The nanobody in this tutorial covers a patch of helix, strand and loop on an ArnR1-like winged helix-turn-helix domain-containing protein from the TACK group of archaea. The patch includes a glycine-proline turn, a helix bearing threonine and leucine, and strands where nonpolar side chains lie near basic ones. Every structure and binding outcome here is computed, and none has been measured.

Target sequence: MSVLMDAHLRILRRLERAGPEGVVASELIPDRVAREFVLKYLASKGLIVRRRKFRGERVFITTKGLVLLRDYGDGVT

Starting nanobody: QVQLQESGGGLVQAGGSLRLSCAASGSTFGINTMGWYRQAPGKEREQVAGILLDGSTYYADSVKGRFTISRDNDTVYLQMNSLKPEDTAVYYCAASTADYFAPEEEMDYWGQGTQVTVSS

Here is the predicted structure of the unmutated complex.
Amino acid sequence: MSVLMDAHLRILRRLERAGPEGVVASELIPDRVAREFVLKYLASKGLIVRRRKFRGERVFITTKGLVLLRDYGDGVT
Amino acid sequence: QVQLQESGGGLVQAGGSLRLSCAASGSTFGINTMGWYRQAPGKEREQVAGILLDGSTYYADSVKGRFTISRDNDTVYLQMNSLKPEDTAVYYCAASTADYFAPEEEMDYWGQGTQVTVSS
């Protein structure tokens, strides 16, 4: 199943808006258990990159993620 | 390594236009992200626009609708229209191997900058 759920698309759109600043992982998905499941899934599909820094983790949308948003969100932007 | 050379800066009156160019040379294989940053005196450097290999673009809110980033292979351009005195800054070209709009600290290569001055 390669089709994304609405929740995944909302996360990707938020990351798109953040651009080069990314979003702190805990601010993106506050619940630790849900956060790990969702981010591992999105990363496994190549749609995001997780970058760990001294003070936490930031998440960025990849080129593949941006292309996928265009396909799903055609006419939404 | 990779060398970035900006050109196209100068003095222009408010409301005018400029087009910046940045040519990448050297070992440019693997460069995915290119973009423009600017730094005004006494201010922190900020990203203005970015472009990925697939043509995806990012713009800072302050320049949306006025600036257009484009890319032709290893050359990136910034078309700046409706310029304002607030756009006065040194503009830097930057590049990265990242497959996403990378933050400033992850940009691998930087140009020396080109001055843009917008007079009222």

Residues are numbered sequentially along each chain, without an antibody numbering scheme. All changes are in the nanobody, mostly in its binding loops, CDR1 to CDR3. Each trial is compared with the parent sequence, the best design up to that point.

What does trial 1 do by combining S56M, D99A and P103I? In CDR2, Ser56 grazes target Leu66. In CDR3, Asp99 makes a backbone-to-backbone hydrogen bond with target Thr63, and Pro103 rests on target Phe60.

Prediction: The variant is predicted to bind far more weakly and is dropped. It has no reliable placement on the target. Losing proline's rigidity may unsettle CDR3, but the three changes cannot be separated.

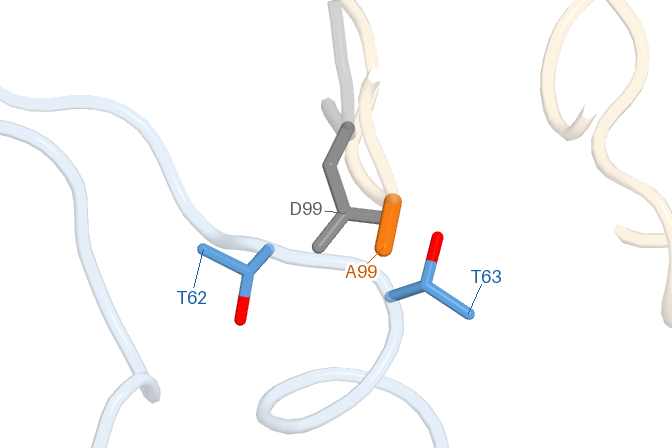
D99A beside target Thr62 and Thr63, with the old side chain gray, the new one orange and target residues blue. Dashes in these pictures mark polar contacts in a single prediction; the text follows the consensus of the predictions, so the two can differ.

How does trial 2 fare with S56K and D99Q? It replaces the same serine at the edge of target Leu66 and the aspartate bonded to target Thr63.

Prediction: Predicted binding is greatly reduced, with no dependable complex to inspect. Both side chains grow and the net charge becomes more positive, which might suit this basic patch poorly. The parent stays.

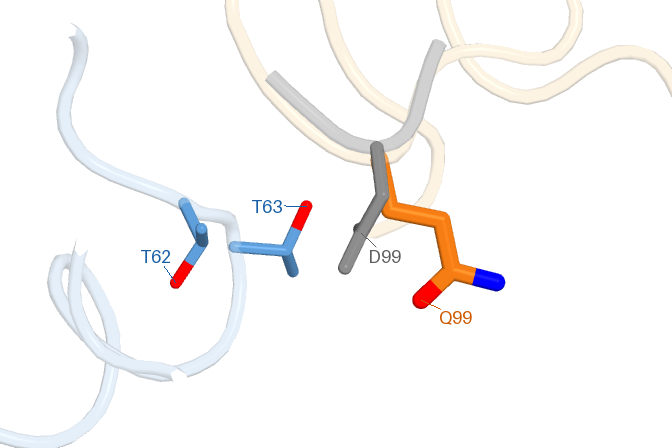
D99Q near target Thr62 and Thr63.

Trial 3 makes L52F and Y58V in CDR2, where Leu52 lies against target Thr63 and Tyr58 covers target Gly19 and Pro20. What follows?

Prediction: Much weaker binding is expected, and the pair is discarded. The docking is uncertain, though valine plausibly covers less of the turn than a ring does, and phenylalanine may crowd the helix.

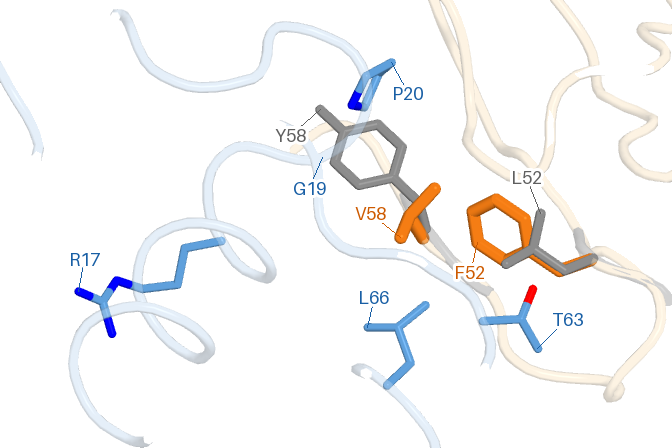
Y58V and L52F, overlaid on the parent's pose, near target Gly19, Pro20 and Thr63.

In trial 4, what comes of D54I and E105D? Asp54 in CDR2 sits against target Thr63, while Glu105 in CDR3 forms a salt bridge with target Lys53.

Prediction: This design is predicted to bind far more tightly and becomes the parent. Ile54 still meets Thr63, Asp105 keeps the salt bridge, and the binder's Phe101 gains contact with target Gly19. Isoleucine probably suits the largely nonpolar helix face better than a carboxylate, which is costly to remove from water, although the shorter acid at 105 may also contribute.

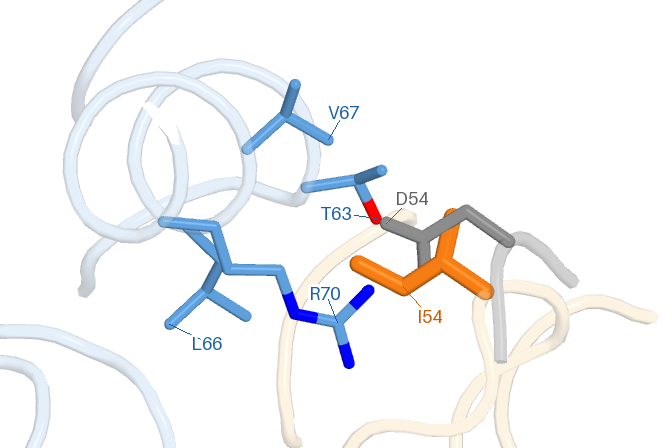
D54I beside target Thr63, Leu66, Val67 and Arg70.

What happens when trial 5 brings together T33N, Y58W and F101L? Thr33 in CDR1 has no steady contact, while Tyr58 and Phe101 both lie on target Gly19 and Pro20.

Prediction: Predicted binding is improved, and all three changes carry forward. Trp58 covers the same turn, Leu101 touches only Pro20, and Asn33 makes no lasting contact. The broader tryptophan ring is a plausible source of the gain, but it is not tested alone.

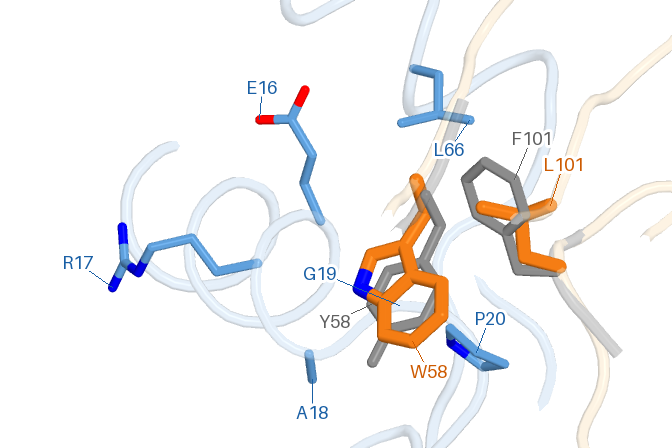
Y58W and F101L around target Arg17, Gly19, Pro20 and Leu66.

Where do Y100L, L101I and P103A take CDR3 in trial 6? Tyr100 lies on target Val49 and Phe60 and hydrogen-bonds to target Arg51. Leu101 contacts target Pro20, and Pro103 contacts target Phe60.

Prediction: Predicted binding falls sharply, so the parent is kept. Leu100 retains the nonpolar contacts but loses the bond to Arg51, and Ile101 only brushes the turn. Ala103 leaves Phe60 for a backbone hydrogen bond with Pro20, and the binder's Asp99 alters its bonding to target Thr63. Together these suggest a loop shifted into a poorer fit.

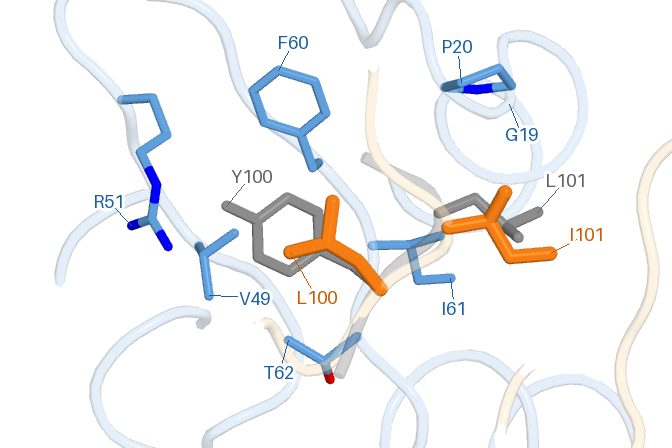
Y100L and L101I among target Pro20, Val49, Arg51 and Phe60.

Trial 7 pairs Y100V with D105E, replacing the tyrosine on target Val49, Arg51 and Phe60 and the aspartate bridged to target Lys53. How does it compare?

Prediction: It is predicted to bind much more weakly, finds no convincing position and is set aside. Glutamate already made this salt bridge in the starting design, so suspicion leans toward valine, which lacks tyrosine's reach and hydroxyl.

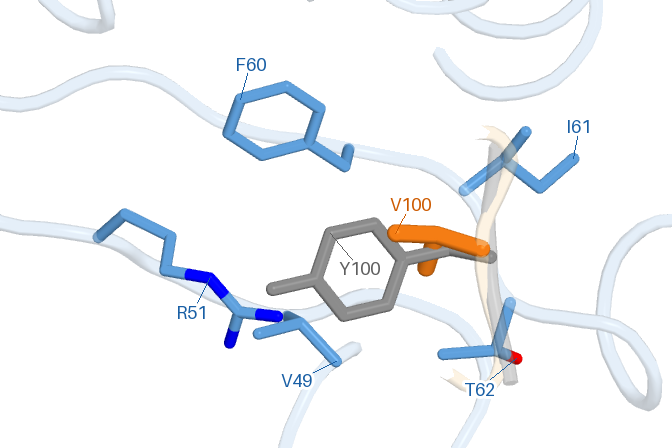
Y100V near target Val49, Arg51 and Phe60.

What is the effect of N32L, Y100S and A102S in trial 8? Asn32 in CDR1 skims target Thr63, Tyr100 spans target Val49, Arg51 and Phe60, and Ala102 lightly touches target Pro20.

Prediction: A large loss of binding is computed, and nothing is retained. The complex is too uncertain to read. Serine has a hydroxyl, but it probably cannot stand in for one carried on a long aromatic side chain.

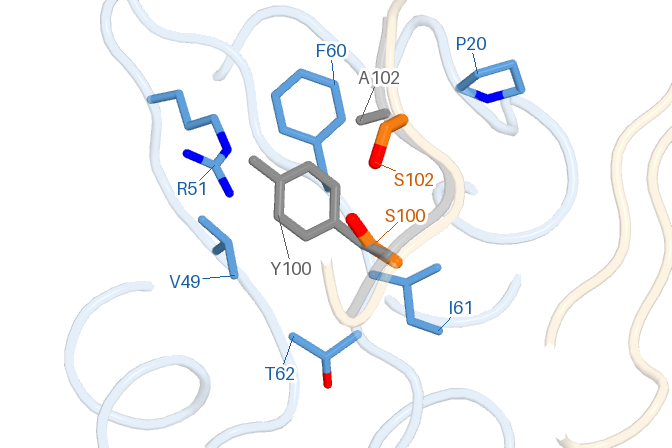
Y100S and A102S near target Pro20, Val49, Arg51 and Phe60.

And trial 9, with L52S, D99A and D105W? Leu52 now just reaches target Thr63 and Leu66, Asp99 hydrogen-bonds to target Thr63, and Asp105 pairs with target Lys53.

Prediction: Predicted binding is strongly reduced, with no settled pose, and the parent stands. Tryptophan cannot form the salt bridge, and serine may remove nonpolar support within CDR2. Either could matter.

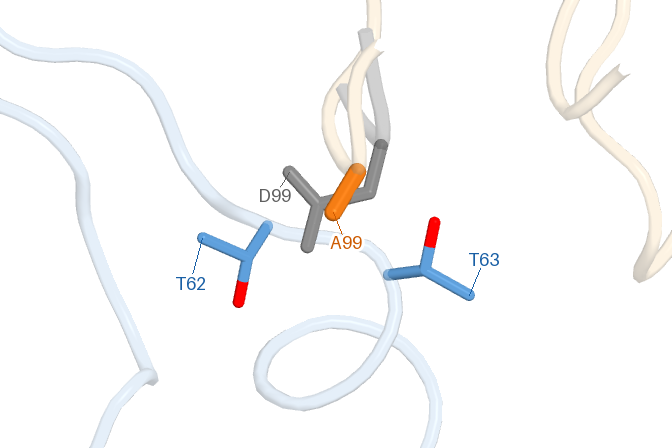
D99A next to target Thr62 and Thr63.

Trial 10 applies D99E, P103T and D105G to the CDR3 residues that meet target Thr63, Phe60 and Lys53, respectively. What should we expect?

Prediction: The design is predicted to bind far more weakly and is not kept. Its placement is unreliable. Removing proline and adding glycine may loosen the loop, while also giving up a charged partner for Lys53.

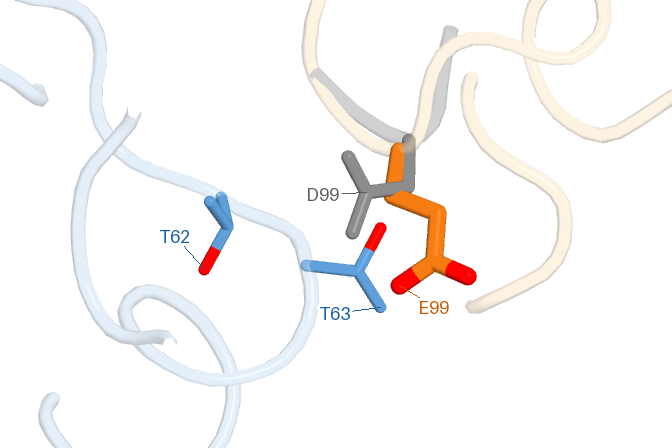
D99E by target Thr62 and Thr63.

How do A98N and L101F play out in trial 11? Ala98 in CDR3 has no consistent target contact, and Leu101 rests on target Pro20.

Prediction: Tighter binding is predicted, making this the new parent. The restored Phe101 covers Gly19 as well as Pro20, as a flat ring is well suited to do. Asn98 has no steady contact either, so any contribution from it is probably indirect, perhaps through loop shape.

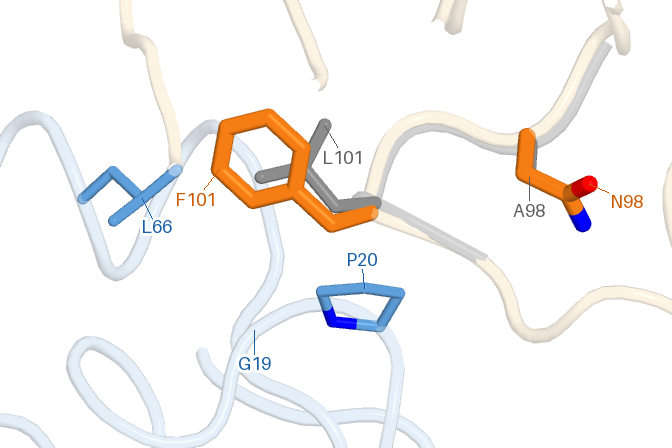
L101F and A98N with target Gly19, Pro20 and Leu66.

What does trial 12 yield with D99A and F101L? Asp99 bonds to the backbone of target Thr63, and Phe101 covers target Gly19 and Pro20.

Prediction: Predicted binding is essentially unchanged, and the parent stays. Ala99 preserves the backbone hydrogen bonding, and Leu101 here reaches both turn residues. Unless the changes offset each other, neither the acid at 99 nor the ring at 101 is essential. That cautions against blaming D99A in trials 1 and 9, or crediting phenylalanine alone in trial 11.

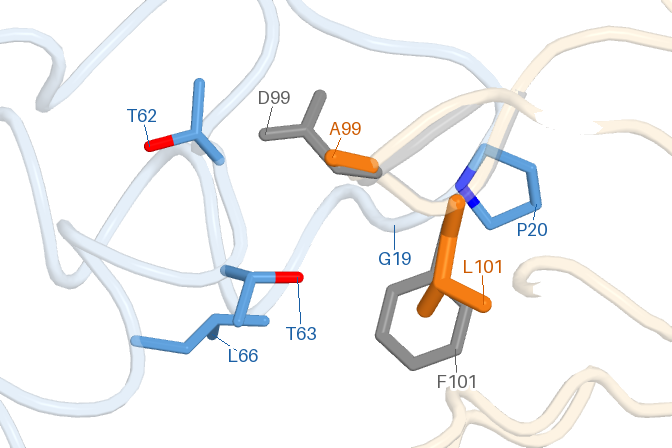
F101L and D99A beside target Gly19, Pro20 and Thr63.

Trial 13 introduces N32H, S56Y and Y100W. Asn32 and Ser56 graze target Thr63 and Leu66, respectively, and Tyr100 sits on target Val49 and Phe60 while bonding to Arg51. What results?

Prediction: The variant is predicted to bind more weakly and is passed over. His32 has no steady contact, but Tyr56 meets target Leu66 and Val67 and hydrogen-bonds to the Leu66 backbone. Trp100 spreads across Val49, Arg51, Phe60 and Thr62 without the Arg51 hydrogen bond. The binder's Asp99 adds a bond to target Thr63, and its Glu106 bridges to Arg51. These additions may fail to repay the loss of tyrosine's hydroxyl at 100.

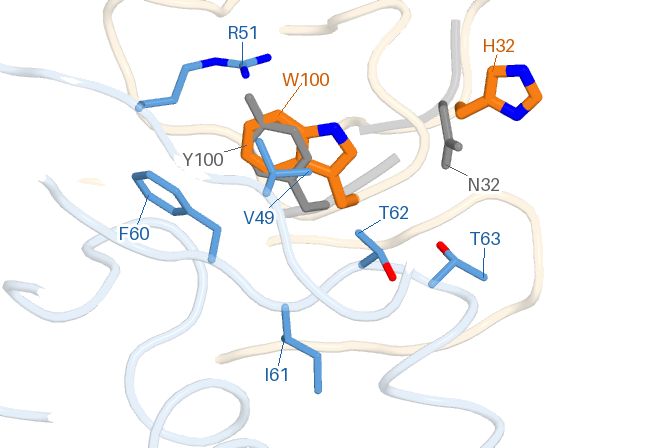
Y100W and N32H near target Val49, Arg51, Phe60 and Thr63.

In trial 14, how does the interface respond to S56G and D105Y? Ser56 is at the fringe of target Leu66, and Asp105 is paired with target Lys53.

Prediction: Predicted binding is reduced, so neither change stays. Gly56 has no stable contact, Tyr105 merely leans on Lys53, and the binder's Glu106 switches its salt bridge from Lys53 to target Arg51. Leaving the lysine without an acidic partner is a likely cost.

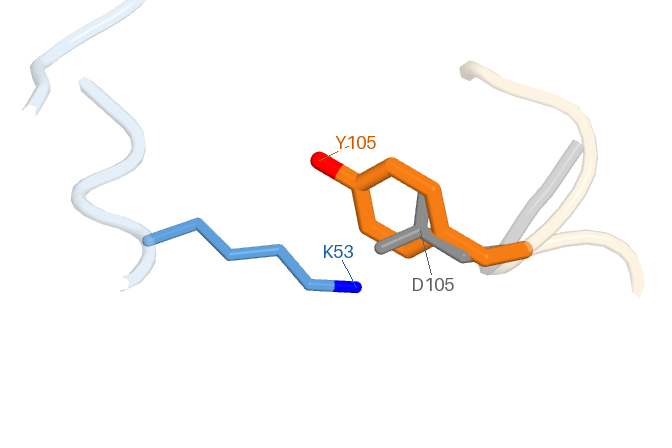
D105Y against target Lys53.

What about F101T, P103I and E106Y in trial 15? Phe101 covers target Gly19 and Pro20, Pro103 lies on target Phe60, and Glu106 bridges to target Lys53.

Prediction: Far weaker binding is expected, and the parent remains. No trustworthy complex emerges. Nonpolar coverage, loop rigidity and a charge pair are all disturbed at once, so none can be singled out.

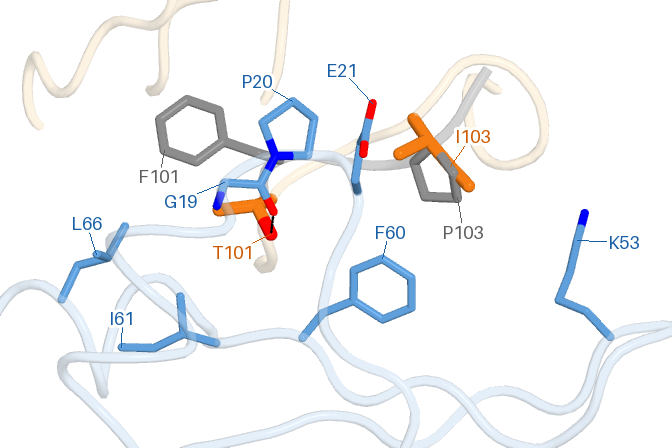
F101T and P103I near target Gly19, Pro20, Lys53 and Phe60.

Trial 16 makes D99S and F101Y, at the residue bonded to target Thr63 and the ring on target Gly19 and Pro20. Which way does it go?

Prediction: This pair is predicted to bind more weakly and is left behind. Ser99 keeps the backbone bonding, while Tyr101 covers the turn and also reaches target Leu66. The contacts do not explain the loss, though a hydroxyl beside leucine could be unfavorable.

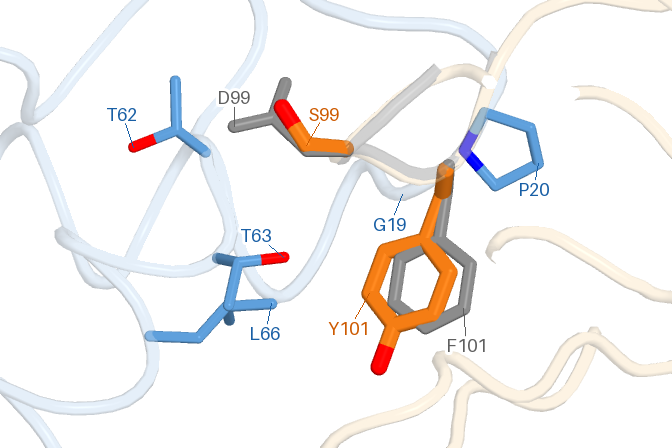
F101Y and D99S with target Gly19, Pro20, Thr63 and Leu66.

What do L53N and A102P bring in trial 17? Leu53 in CDR2 has no regular target contact, and Ala102 only brushes target Pro20.

Prediction: Predicted binding declines, and the parent is retained. Both positions touch the target as little as before, but the binder's Asp99 loses some backbone hydrogen bonding to target Thr63. The new proline may distort CDR3 enough to affect that nearby anchor.

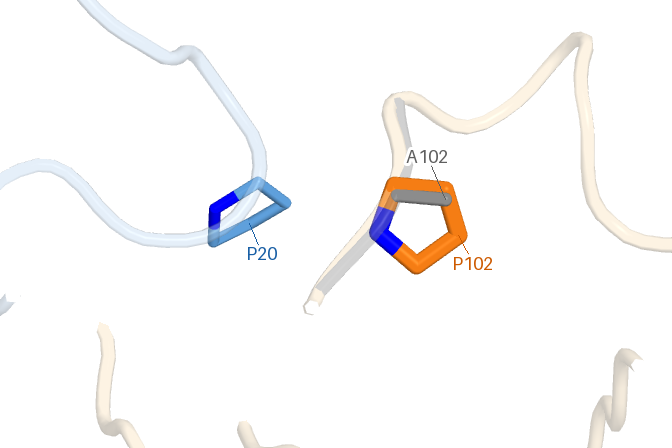
A102P beside target Pro20.

How does trial 18 turn out with I54A, W58P and Y100M? Ile54 now contacts target Thr63 and Leu66. Trp58 covers target Gly19 and Pro20 and hydrogen-bonds to the backbone of target Arg17, while Tyr100 engages target Val49, Arg51 and Phe60.

Prediction: The design is predicted to bind much more weakly and is dropped. It cannot be placed with confidence, probably because coverage shrinks on helix, turn and strand together, and proline may also disrupt the binder's backbone.

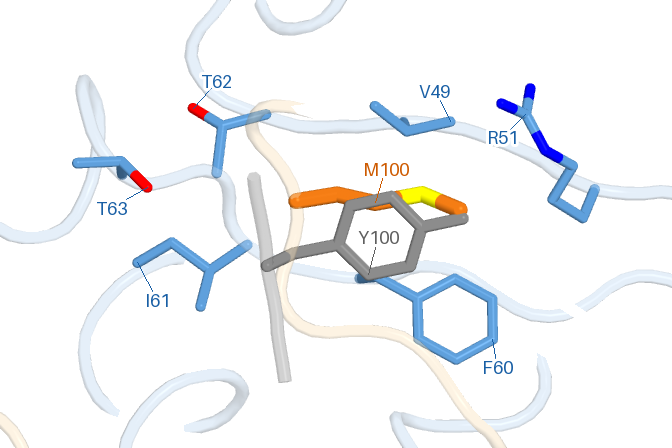
Y100M near target Val49, Arg51 and Phe60.

Trial 19 combines D99L and F101G, replacing the contacts with target Thr63 and with the target's Gly19-Pro20 turn. What is the outcome?

Prediction: Predicted binding is greatly reduced, with no well-defined pose, and the parent holds. Glycine has no side chain to cover the turn, and a bulkier residue at 99 may hinder the close backbone approach.

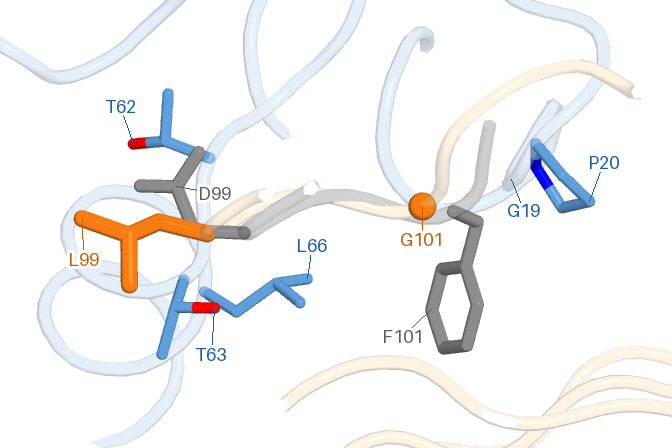
F101G and D99L near target Gly19, Pro20 and Thr63.

The best design overall comes from trial 11. It differs from the start by T33N, D54I, Y58W, A98N and E105D, is predicted to bind far more tightly, and has a confidently modelled interface.

Final nanobody: QVQLQESGGGLVQAGGSLRLSCAASGSTFGINNMGWYRQAPGKEREQVAGILLIGSTWYADSVKGRFTISRDNDTVYLQMNSLKPEDTAVYYCAASTNDYFAPEDEMDYWGQGTQVTVSS

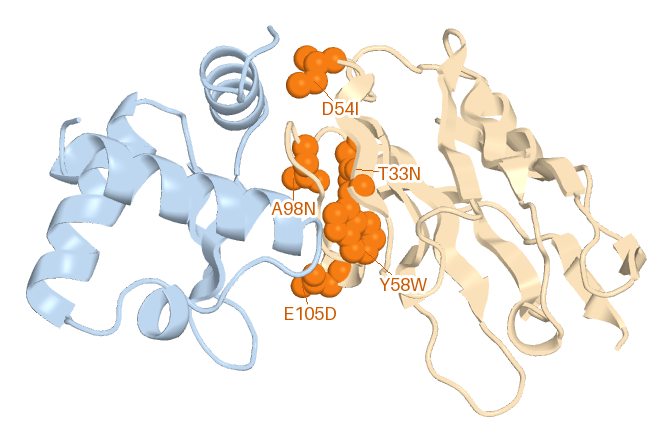
The whole final complex, with the target pale blue, the binder pale orange and side chains that differ from the start as orange spheres.

What, then, does this target want? Because the changes come in groups, single-position lessons remain inferences. The predictions favor nonpolar cover on the target's helix and turn: isoleucine at binder position 54 against Thr63 and Leu66, tryptophan at 58 over Gly19 and Pro20 with a hydrogen bond to the Arg17 backbone, and phenylalanine or leucine at 101. The binder's framework Gln47 also rests on Pro20 but is never varied.

Along the strands, the predictions favor the binder's Tyr100, which combines contact on target Val49 and Phe60 with a hydrogen bond to Arg51, and its Pro103 against Phe60. Every variant replacing either is predicted to bind more weakly. Acids at binder positions 105 and 106 suit target Lys53. Position 99 holds target Thr63 through its backbone, and either aspartate or alanine can serve there.

The predictions argue against small or polar replacements over the turn, removing the acids facing Lys53, and changes likely to reshape CDR3. They also give no reason to add bulk merely to touch more of the target.